Interviewer: The target is the SEC-C motif-containing protein from Algoriella.

Its sequence, which may be a single domain, is: MNCPCCSGKPYENCCEPFHLAKENPENPEQLMRSRYTAFAKVLTDYLVETTHFSTQKLHDAKDIENWAKSNKWLKLEIVFAKDDKVRFRAFYQDQKGDIYEHDELSTFKKENGKWFYLDGEFY

The starting design, a 90-residue minibinder, is: SEEEERRRKLIATAKNFLKLLRKIEGAYNQFNAYHVKTILKKLEEKAGNRPEALALVEEMKEILENSPSFDAEAYRKIAAAARRLLRLIQ

Predicted structure:
Amino acid sequence: MNCPCCSGKPYENCCEPFHLAKENPENPEQLMRSRYTAFAKVLTDYLVETTHFSTQKLHDAKDIENWAKSNKWLKLEIVFAKDDKVRFRAFYQDQKGDIYEHDELSTFKKENGKWFYLDGEFY
Amino acid sequence: SEEEERRRKLIATAKNFLKLLRKIEGAYNQFNAYHVKTILKKLEEKAGNRPEALALVEEMKEILENSPSFDAEAYRKIAAAARRLLRLIQ
């Protein structure tokens, strides 16, 4: 029942309103949490729609779907969120059962009142 | 100049790619294969009309395409080509 993004809230009170387009994330951290949860739930259209237009071509929807489905998403840790940037660690388990850490500094851009994922740098 | 700025961005992207490759050594999974593919697309865009750079990027894309499991052999070949790319464009 807890949201996959590890906020401590139920999904229906955390990321679900964003996935249902009832609300828009108010800041990059909320958007980041909602995108992590979208990976965990394989909500591919949400991931494409929340990627900034200028970088969408770098992300094939079929590739996103395949690797979201291929992993069990274990934990999200927000290292910091400031201005247009969020540094986070995502922990996932592949099909062999091996556990990995993805450490990224993500940059976001606000367009017409909505936040979009722009790009990331890996650590 | 625009050409020098494009070259600078290409170098920066290649350096970031090598950093990713070092981090993912031994972690051969579809998530990391996706990140490699994404950065190869960035390299292709920034290489523009540089035929030798484009050839190296194409070589790495083909290695990834032909190794759906993204194993240690594919990693080694891609890492070697990435080092050659950086040397070429510096």
């Amino acid at each position: 029942m807890n949201c996959p993004c590890c906020s401590g809230k139920p999904y229906e009170n955390c990321c679900e309103p964003f996935h249902l387009a009832k609300e828009n994330p108010e800041n990059p951290e909320q958007l980041m949490r909602s995108r992590y949860t979208a990976f965990a739930k394989v909500l591919t259209d949400y991931l494409v729609e929340t990627t900034h237009f200028s970088t969408q071509k770098l992300h094939d929807a079929k590739d996103i779907e395949n690797w979201a489905k291929s992993n069990k998403w274990l934990k999200l840790e927000i290292v910091f969120a400031k201005d247009d940037k969020v540094r986070f660690r995502a922990f996932y388990q592949d099909q062999k059962g091996d556990i990995y850490e993805h450490d990224e500094l993500s940059t976001f851009k606000k367009e017409n009142g909505k936040w979009f994922y722009l790009d990331g740098e890996f650590y | 100049s625009e050409e020098e700025e494009r070259r600078r961005k290409l170098i920066a992207t290649a350096k970031n790619f090598l950093k990713l490759l070092r981090k993912i050594e031994g972690a051969y999974n579809q998530f990391n294969a996706y990140h490699v593919k994404t950065i190869l697309k960035k390299l292709e865009e920034k290489a523009g009309n540089r035929p030798e750079a484009l050839a190296l990027v194409e070589e790495m894309k083909e290695i990834l395409e032909n190794s759906p499991s993204f194993d240690a052999e594919a990693y080694r070949k891609i890492a070697a080509a990435a080092r050659r790319l950086l040397r070429l464009i510096q």

Designer: All structures and binding effects here are predicted rather than measured, so they may be mistaken.

Interviewer: What does A12K, in the binder's first helix, do?

Designer: It is predicted to be harmless, with no real gain. The starting design has no reliable placement on the target, and in the variant the lysine finds no lasting partner there. The start remains the running best.

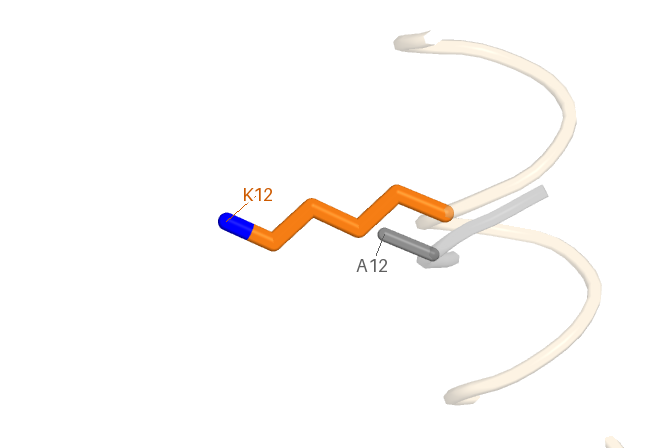
A12K, with the old side chain gray and the new one orange; target residues are blue in close-ups, but none is near enough to appear here. Only one of the repeated predictions is pictured each time, with dashes for its possible hydrogen bonds; the description keeps to bonds found in a majority of the models.

Interviewer: And reversing a charge in the second helix, with K41E?

Designer: That is predicted to be harmful, so K41 stays. Neither version settles into a clear position on the target, which leaves no contacts to explain the loss.

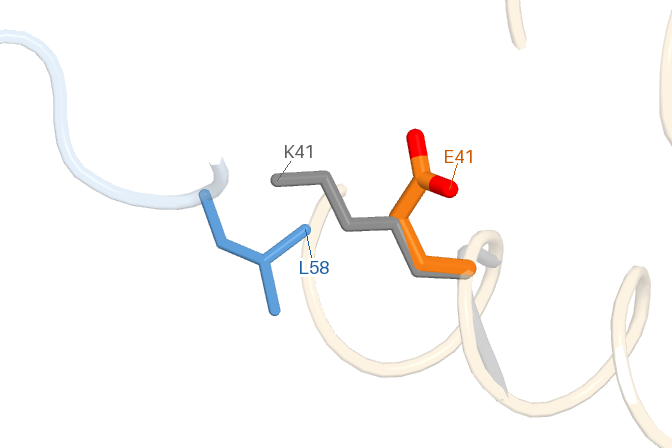
K41E beside target L58, with the old binder laid onto the new pose.

Interviewer: What about Q30A, in the same helix?

Designer: Trimming this glutamine to a methyl group is predicted to be harmless, but no improvement. The binding arrangement is uncertain before and after, and the mutation is not kept.

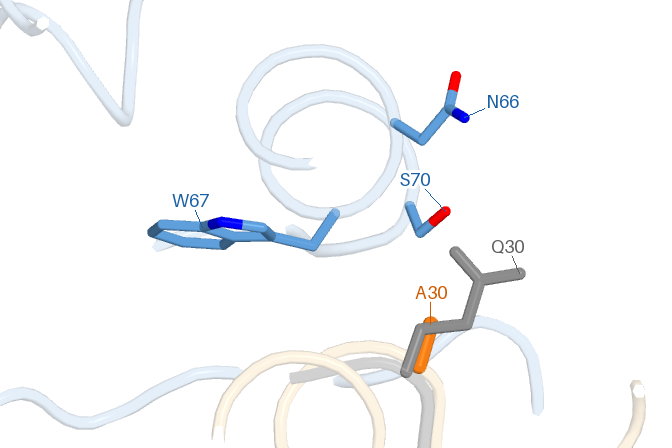
Q30A with target N66, W67 and S70.

Interviewer: E45D shortens an acidic side chain in the second helix. Does that matter?

Designer: The predicted effect is neutral. With either length, the binder lacks a dependable placement, so the running best is unchanged.

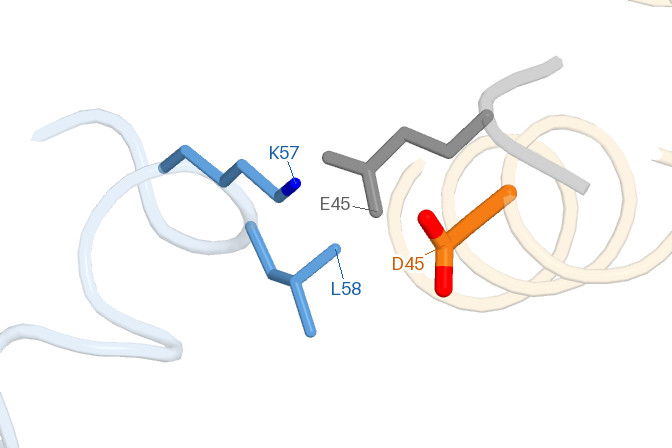
E45D with target K57 and L58.

Interviewer: How does K42R fare, about a turn away?

Designer: It is predicted to be harmful and is dropped. Arginine keeps the positive charge in a broader, flatter group, but without a trustworthy complex for either version, the cause is unclear.

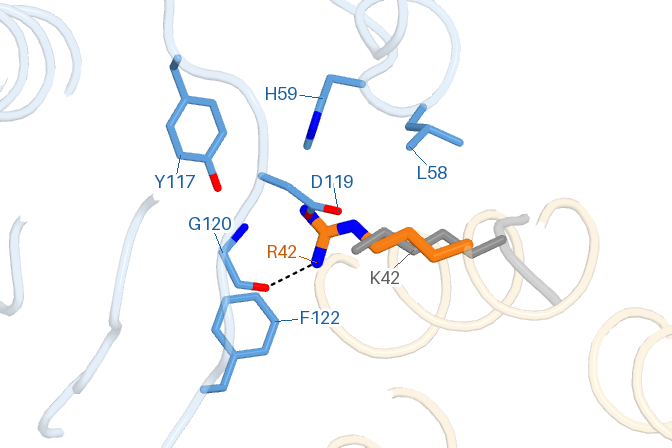
K42R with target L58, H59, Y117, D119, G120 and F122.

Interviewer: What if position 45 loses its charge, through E45N?

Designer: That variant is predicted to be harmless, about level with the start. The neutral amide leaves the placement unresolved, just as aspartate does, and E45 stays.

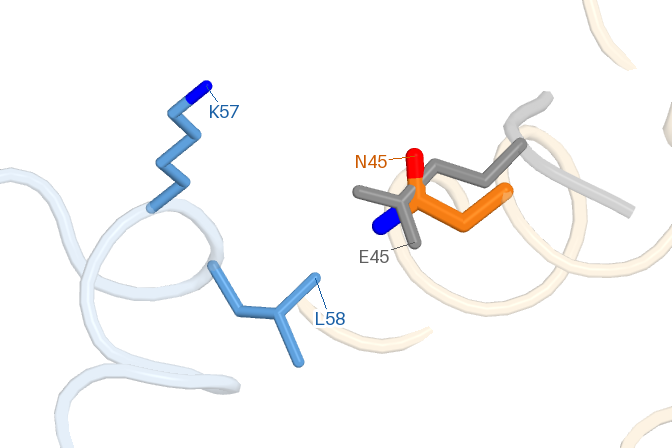
E45N with target K57 and L58.

Interviewer: What happens with T38V, also in the second helix?

Designer: This mutation is predicted to be helpful, and the variant becomes the running best. The binder now takes a well-defined position, with its V38 resting against target H59. Valine is nearly threonine's shape, with a methyl replacing the hydroxyl. A nonpolar group probably suits this spot because it can lie against the histidine ring without needing a hydrogen-bond partner.

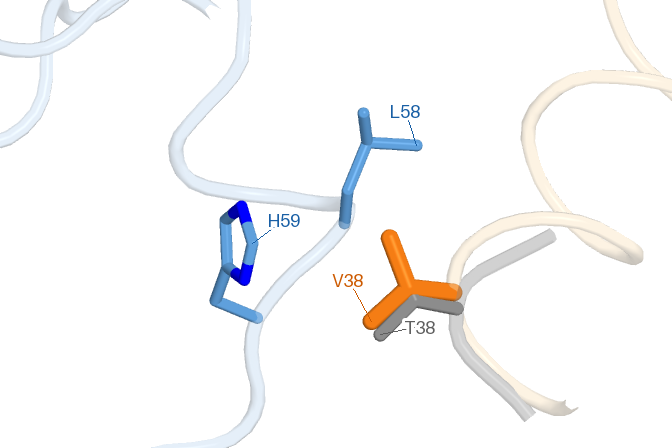
T38V with target L58 and H59.

Interviewer: With V38 in place, what does K41Q do?

Designer: It is predicted to be very harmful. In the running best, binder K41 lies against target L58, whereas with glutamine the whole binder loses its defined placement. Lysine's long hydrocarbon stem may cover leucine better than glutamine or glutamate can, and its positive charge may also matter. K41 is retained.

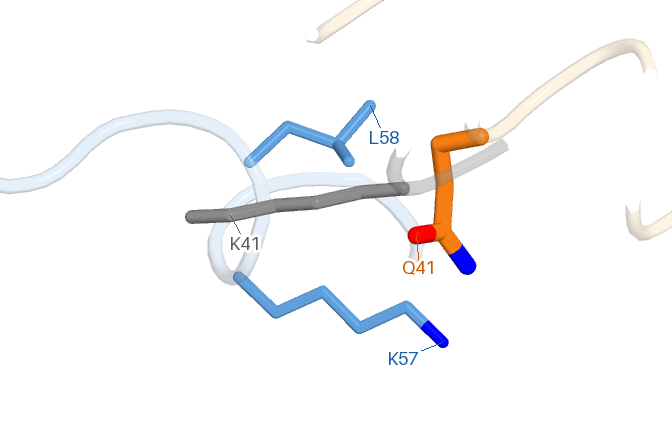
K41Q with target K57 and L58.

Interviewer: And Y34L, a turn before the binder's V38?

Designer: The prediction is strongly harmful, so the tyrosine stays. Binder Y34 hydrogen-bonds to target H59 and nestles against H59, D63, I64 and W67. With leucine, no clear complex emerges. Leucine is hydrophobic, but it lacks both the ring and the hydroxyl, so either loss could be responsible.

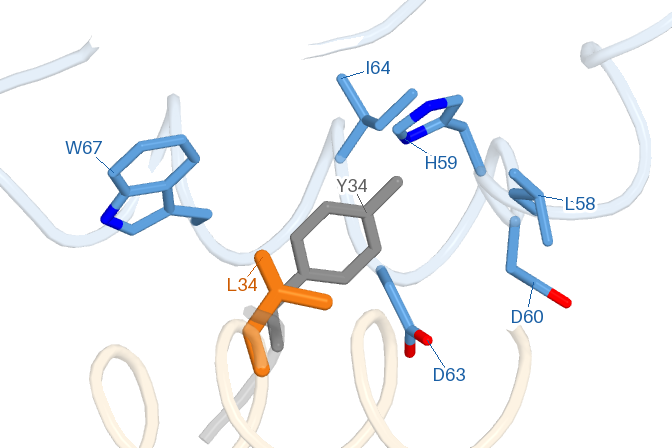
Y34L with target L58, H59, D60, D63, I64 and W67.

Interviewer: Y34F keeps the ring and removes only the hydroxyl. How does that come out?

Designer: It too is predicted to be very harmful and is discarded. Phenylalanine cannot make tyrosine's hydrogen bond to target H59, and the placement again becomes uncertain. Together, these variants suggest that hydrophobic bulk is insufficient here, even when aromatic, and that the hydroxyl helps fix the binder's position.

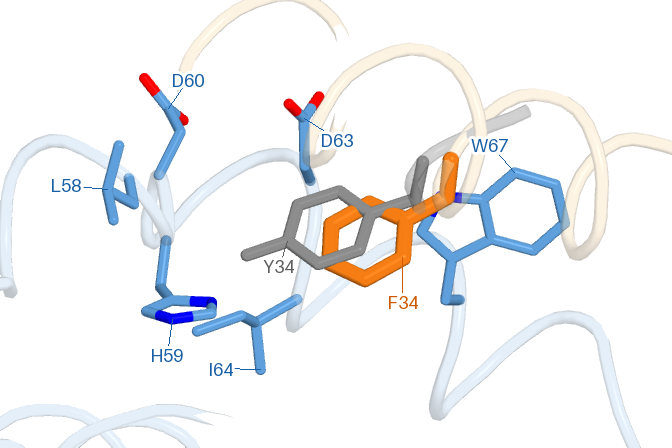
Y34F with target L58, H59, D60, D63, I64 and W67.

Interviewer: What about A27S, in the loop between the first two helices?

Designer: Serine is predicted to be harmful there. Both side chains touch target Y100. In the variant, binder N29 also reaches Y100, but binder K42 loses its hydrogen bond to the backbone of target G120. The added hydroxyl may nudge the binder, trading that bond for a less useful contact. A27 stays.

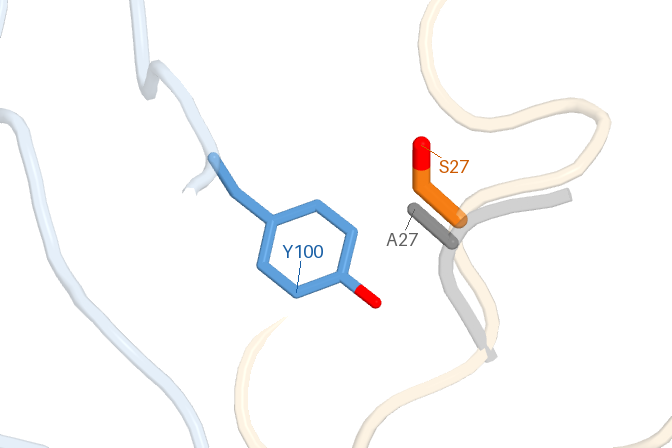
A27S with target Y100.

Interviewer: What comes of E58R, a charge reversal in the binder's third helix?

Designer: It is predicted to be helpful, and joins T38V in the running best. Neither the glutamate nor the arginine makes a persistent contact with the target, so the interface does not explain the gain. An effect on overall charge or on the binder's own fold is possible.

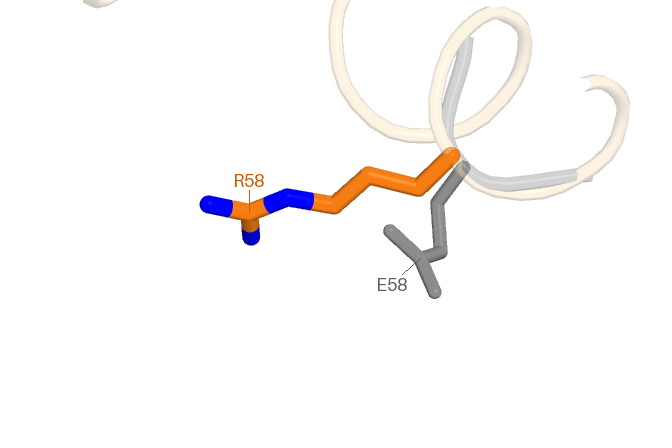
E58R, with no target residue close enough to be drawn.

Interviewer: How does K19A, in the first helix, compare?

Designer: That mutation is predicted to be harmful. Binder K19 forms a salt bridge with target E121, while the short, uncharged alanine has no stable contact with the target. Losing the charge pair is the likely cost, and the lysine is kept.

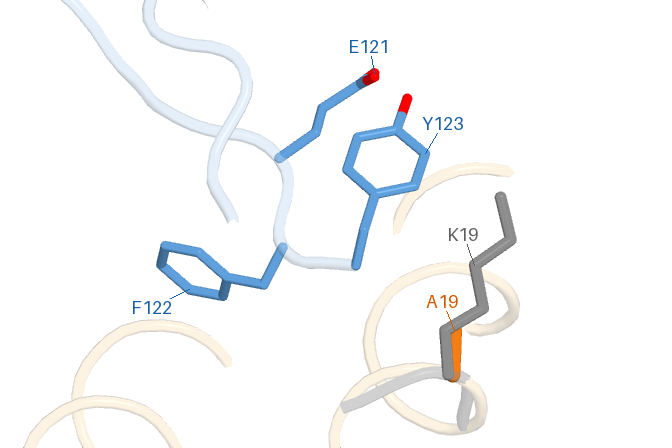
K19A with target E121, F122 and Y123.

Interviewer: What does K41E do now that the binder carries V38 and R58?

Designer: Here it is predicted to be very harmful, and it is again dropped. Binder K41 leans on target L58, and with glutamate the complex is no longer well defined. Both replacements tried here shorten the side chain and remove its positive charge, so they cannot tell us which feature matters more.

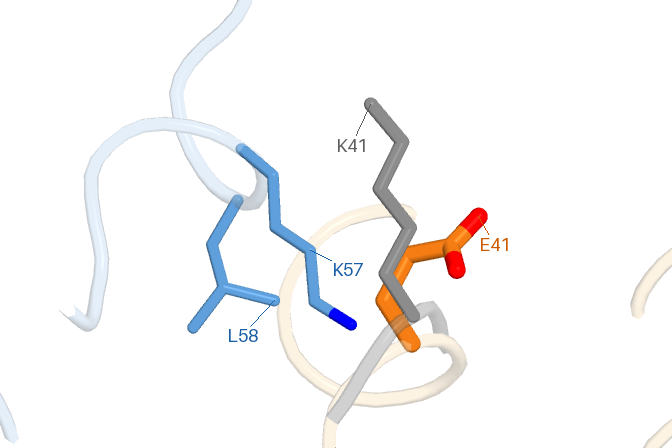
K41E with target K57 and L58.

Interviewer: And Q30D, near the beginning of the second helix?

Designer: It is predicted to be very helpful, giving a new running best. Binder Q30 hydrogen-bonds to target S70. Aspartate keeps that partner, adds a hydrogen bond to target N71 and sits against target W67. Elsewhere, binder N32 gains a hydrogen bond to target Y92.

The shorter side chain plausibly holds its oxygens where both serine and asparagine can donate to them. Alanine, which brings no gain in the starting design, is short too but has no such acceptors.

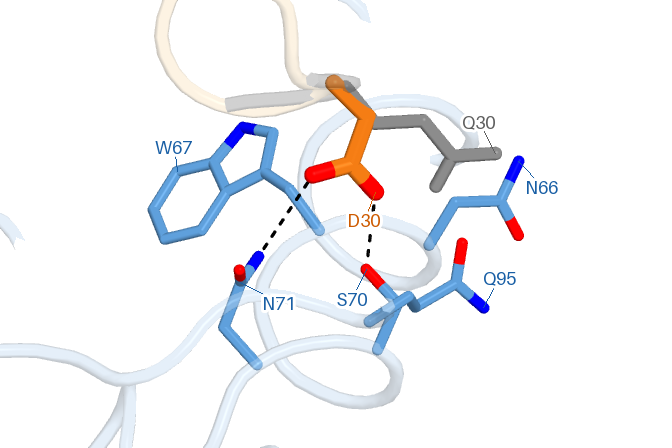
Q30D with target N66, W67, S70, N71 and Q95.

Interviewer: What is the effect of H35I, further along that helix?

Designer: Isoleucine is predicted to be harmful, so H35 stays. Either residue contacts target H102 and F122. In the variant, binder K23 gains a contact with target Y123, while binder N16 loses one with target E121. A flat histidine ring may fit against the target's rings better than a branched side chain, though the shifts elsewhere could also contribute.

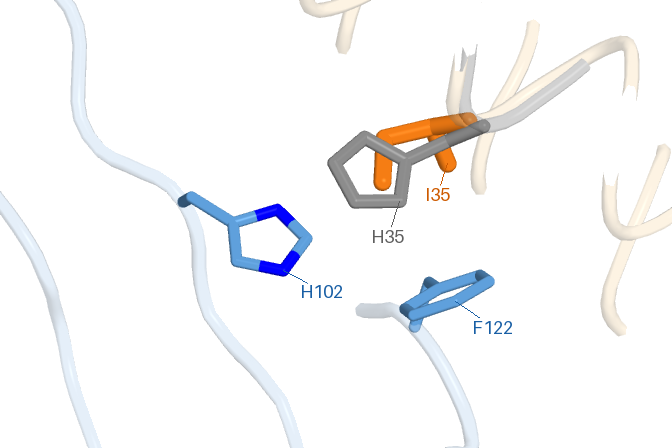
H35I with target H102 and F122.

Interviewer: Which design comes out best overall?

Designer: The one carrying Q30D, T38V and E58R. It is predicted to be far better than the start, with a well-defined interface.

Its sequence is: SEEEERRRKLIATAKNFLKLLRKIEGAYNDFNAYHVKVILKKLEEKAGNRPEALALVREMKEILENSPSFDAEAYRKIAAAARRLLRLIQ

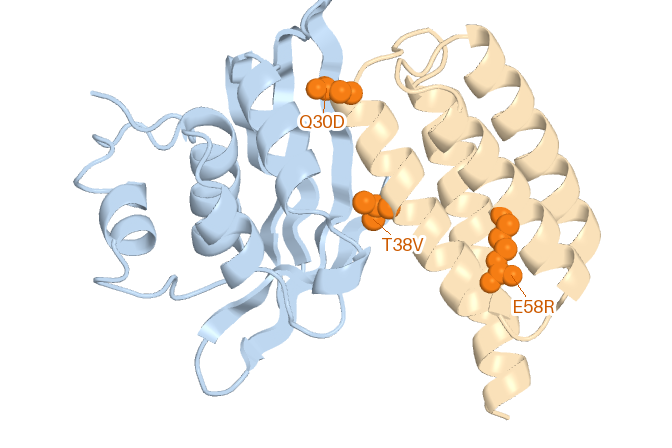
The whole final complex, with the target pale blue, the binder pale orange and the side chains changed by Q30D, T38V and E58R as orange spheres.

Interviewer: So what does this target want from a binder?

Designer: The predictions favor an interface carried by the binder's second helix. They prefer aspartate at 30 to accept hydrogen bonds from target S70 and N71, tyrosine at 34 to bond with target H59 while covering I64 and W67, and a small nonpolar valine at 38 against H59. They also favor histidine at 35 against target H102 and F122, and lysine at 41 along target L58.

Other modelled contacts are less well tested. Binder F31 meets target W67, W73, Y92 and H102, while binder L20 and I39 touch target F122. Binder K23, K37, K42 and E45 form salt bridges with target E101, D63, D119 and K57, respectively.

Outside the second helix, the predictions favor alanine at 27 beside target Y100, and arginine at 58 despite its lack of a target partner. They prefer lysine at 19 too, although its salt bridge is not among the final complex's contacts.

Interviewer: And what should a binder avoid?

Designer: The predictions argue against removing the hydroxyl at 34, having one at 27 or 38, replacing K41 with glutamine or glutamate, and swapping H35 for isoleucine. Arginine at 42 is also disfavored, at least in the starting design. Similar-looking side chains are often not interchangeable here: the predictions favor polar groups where the target offers a partner, and nonpolar ones where a side chain simply rests against its surface.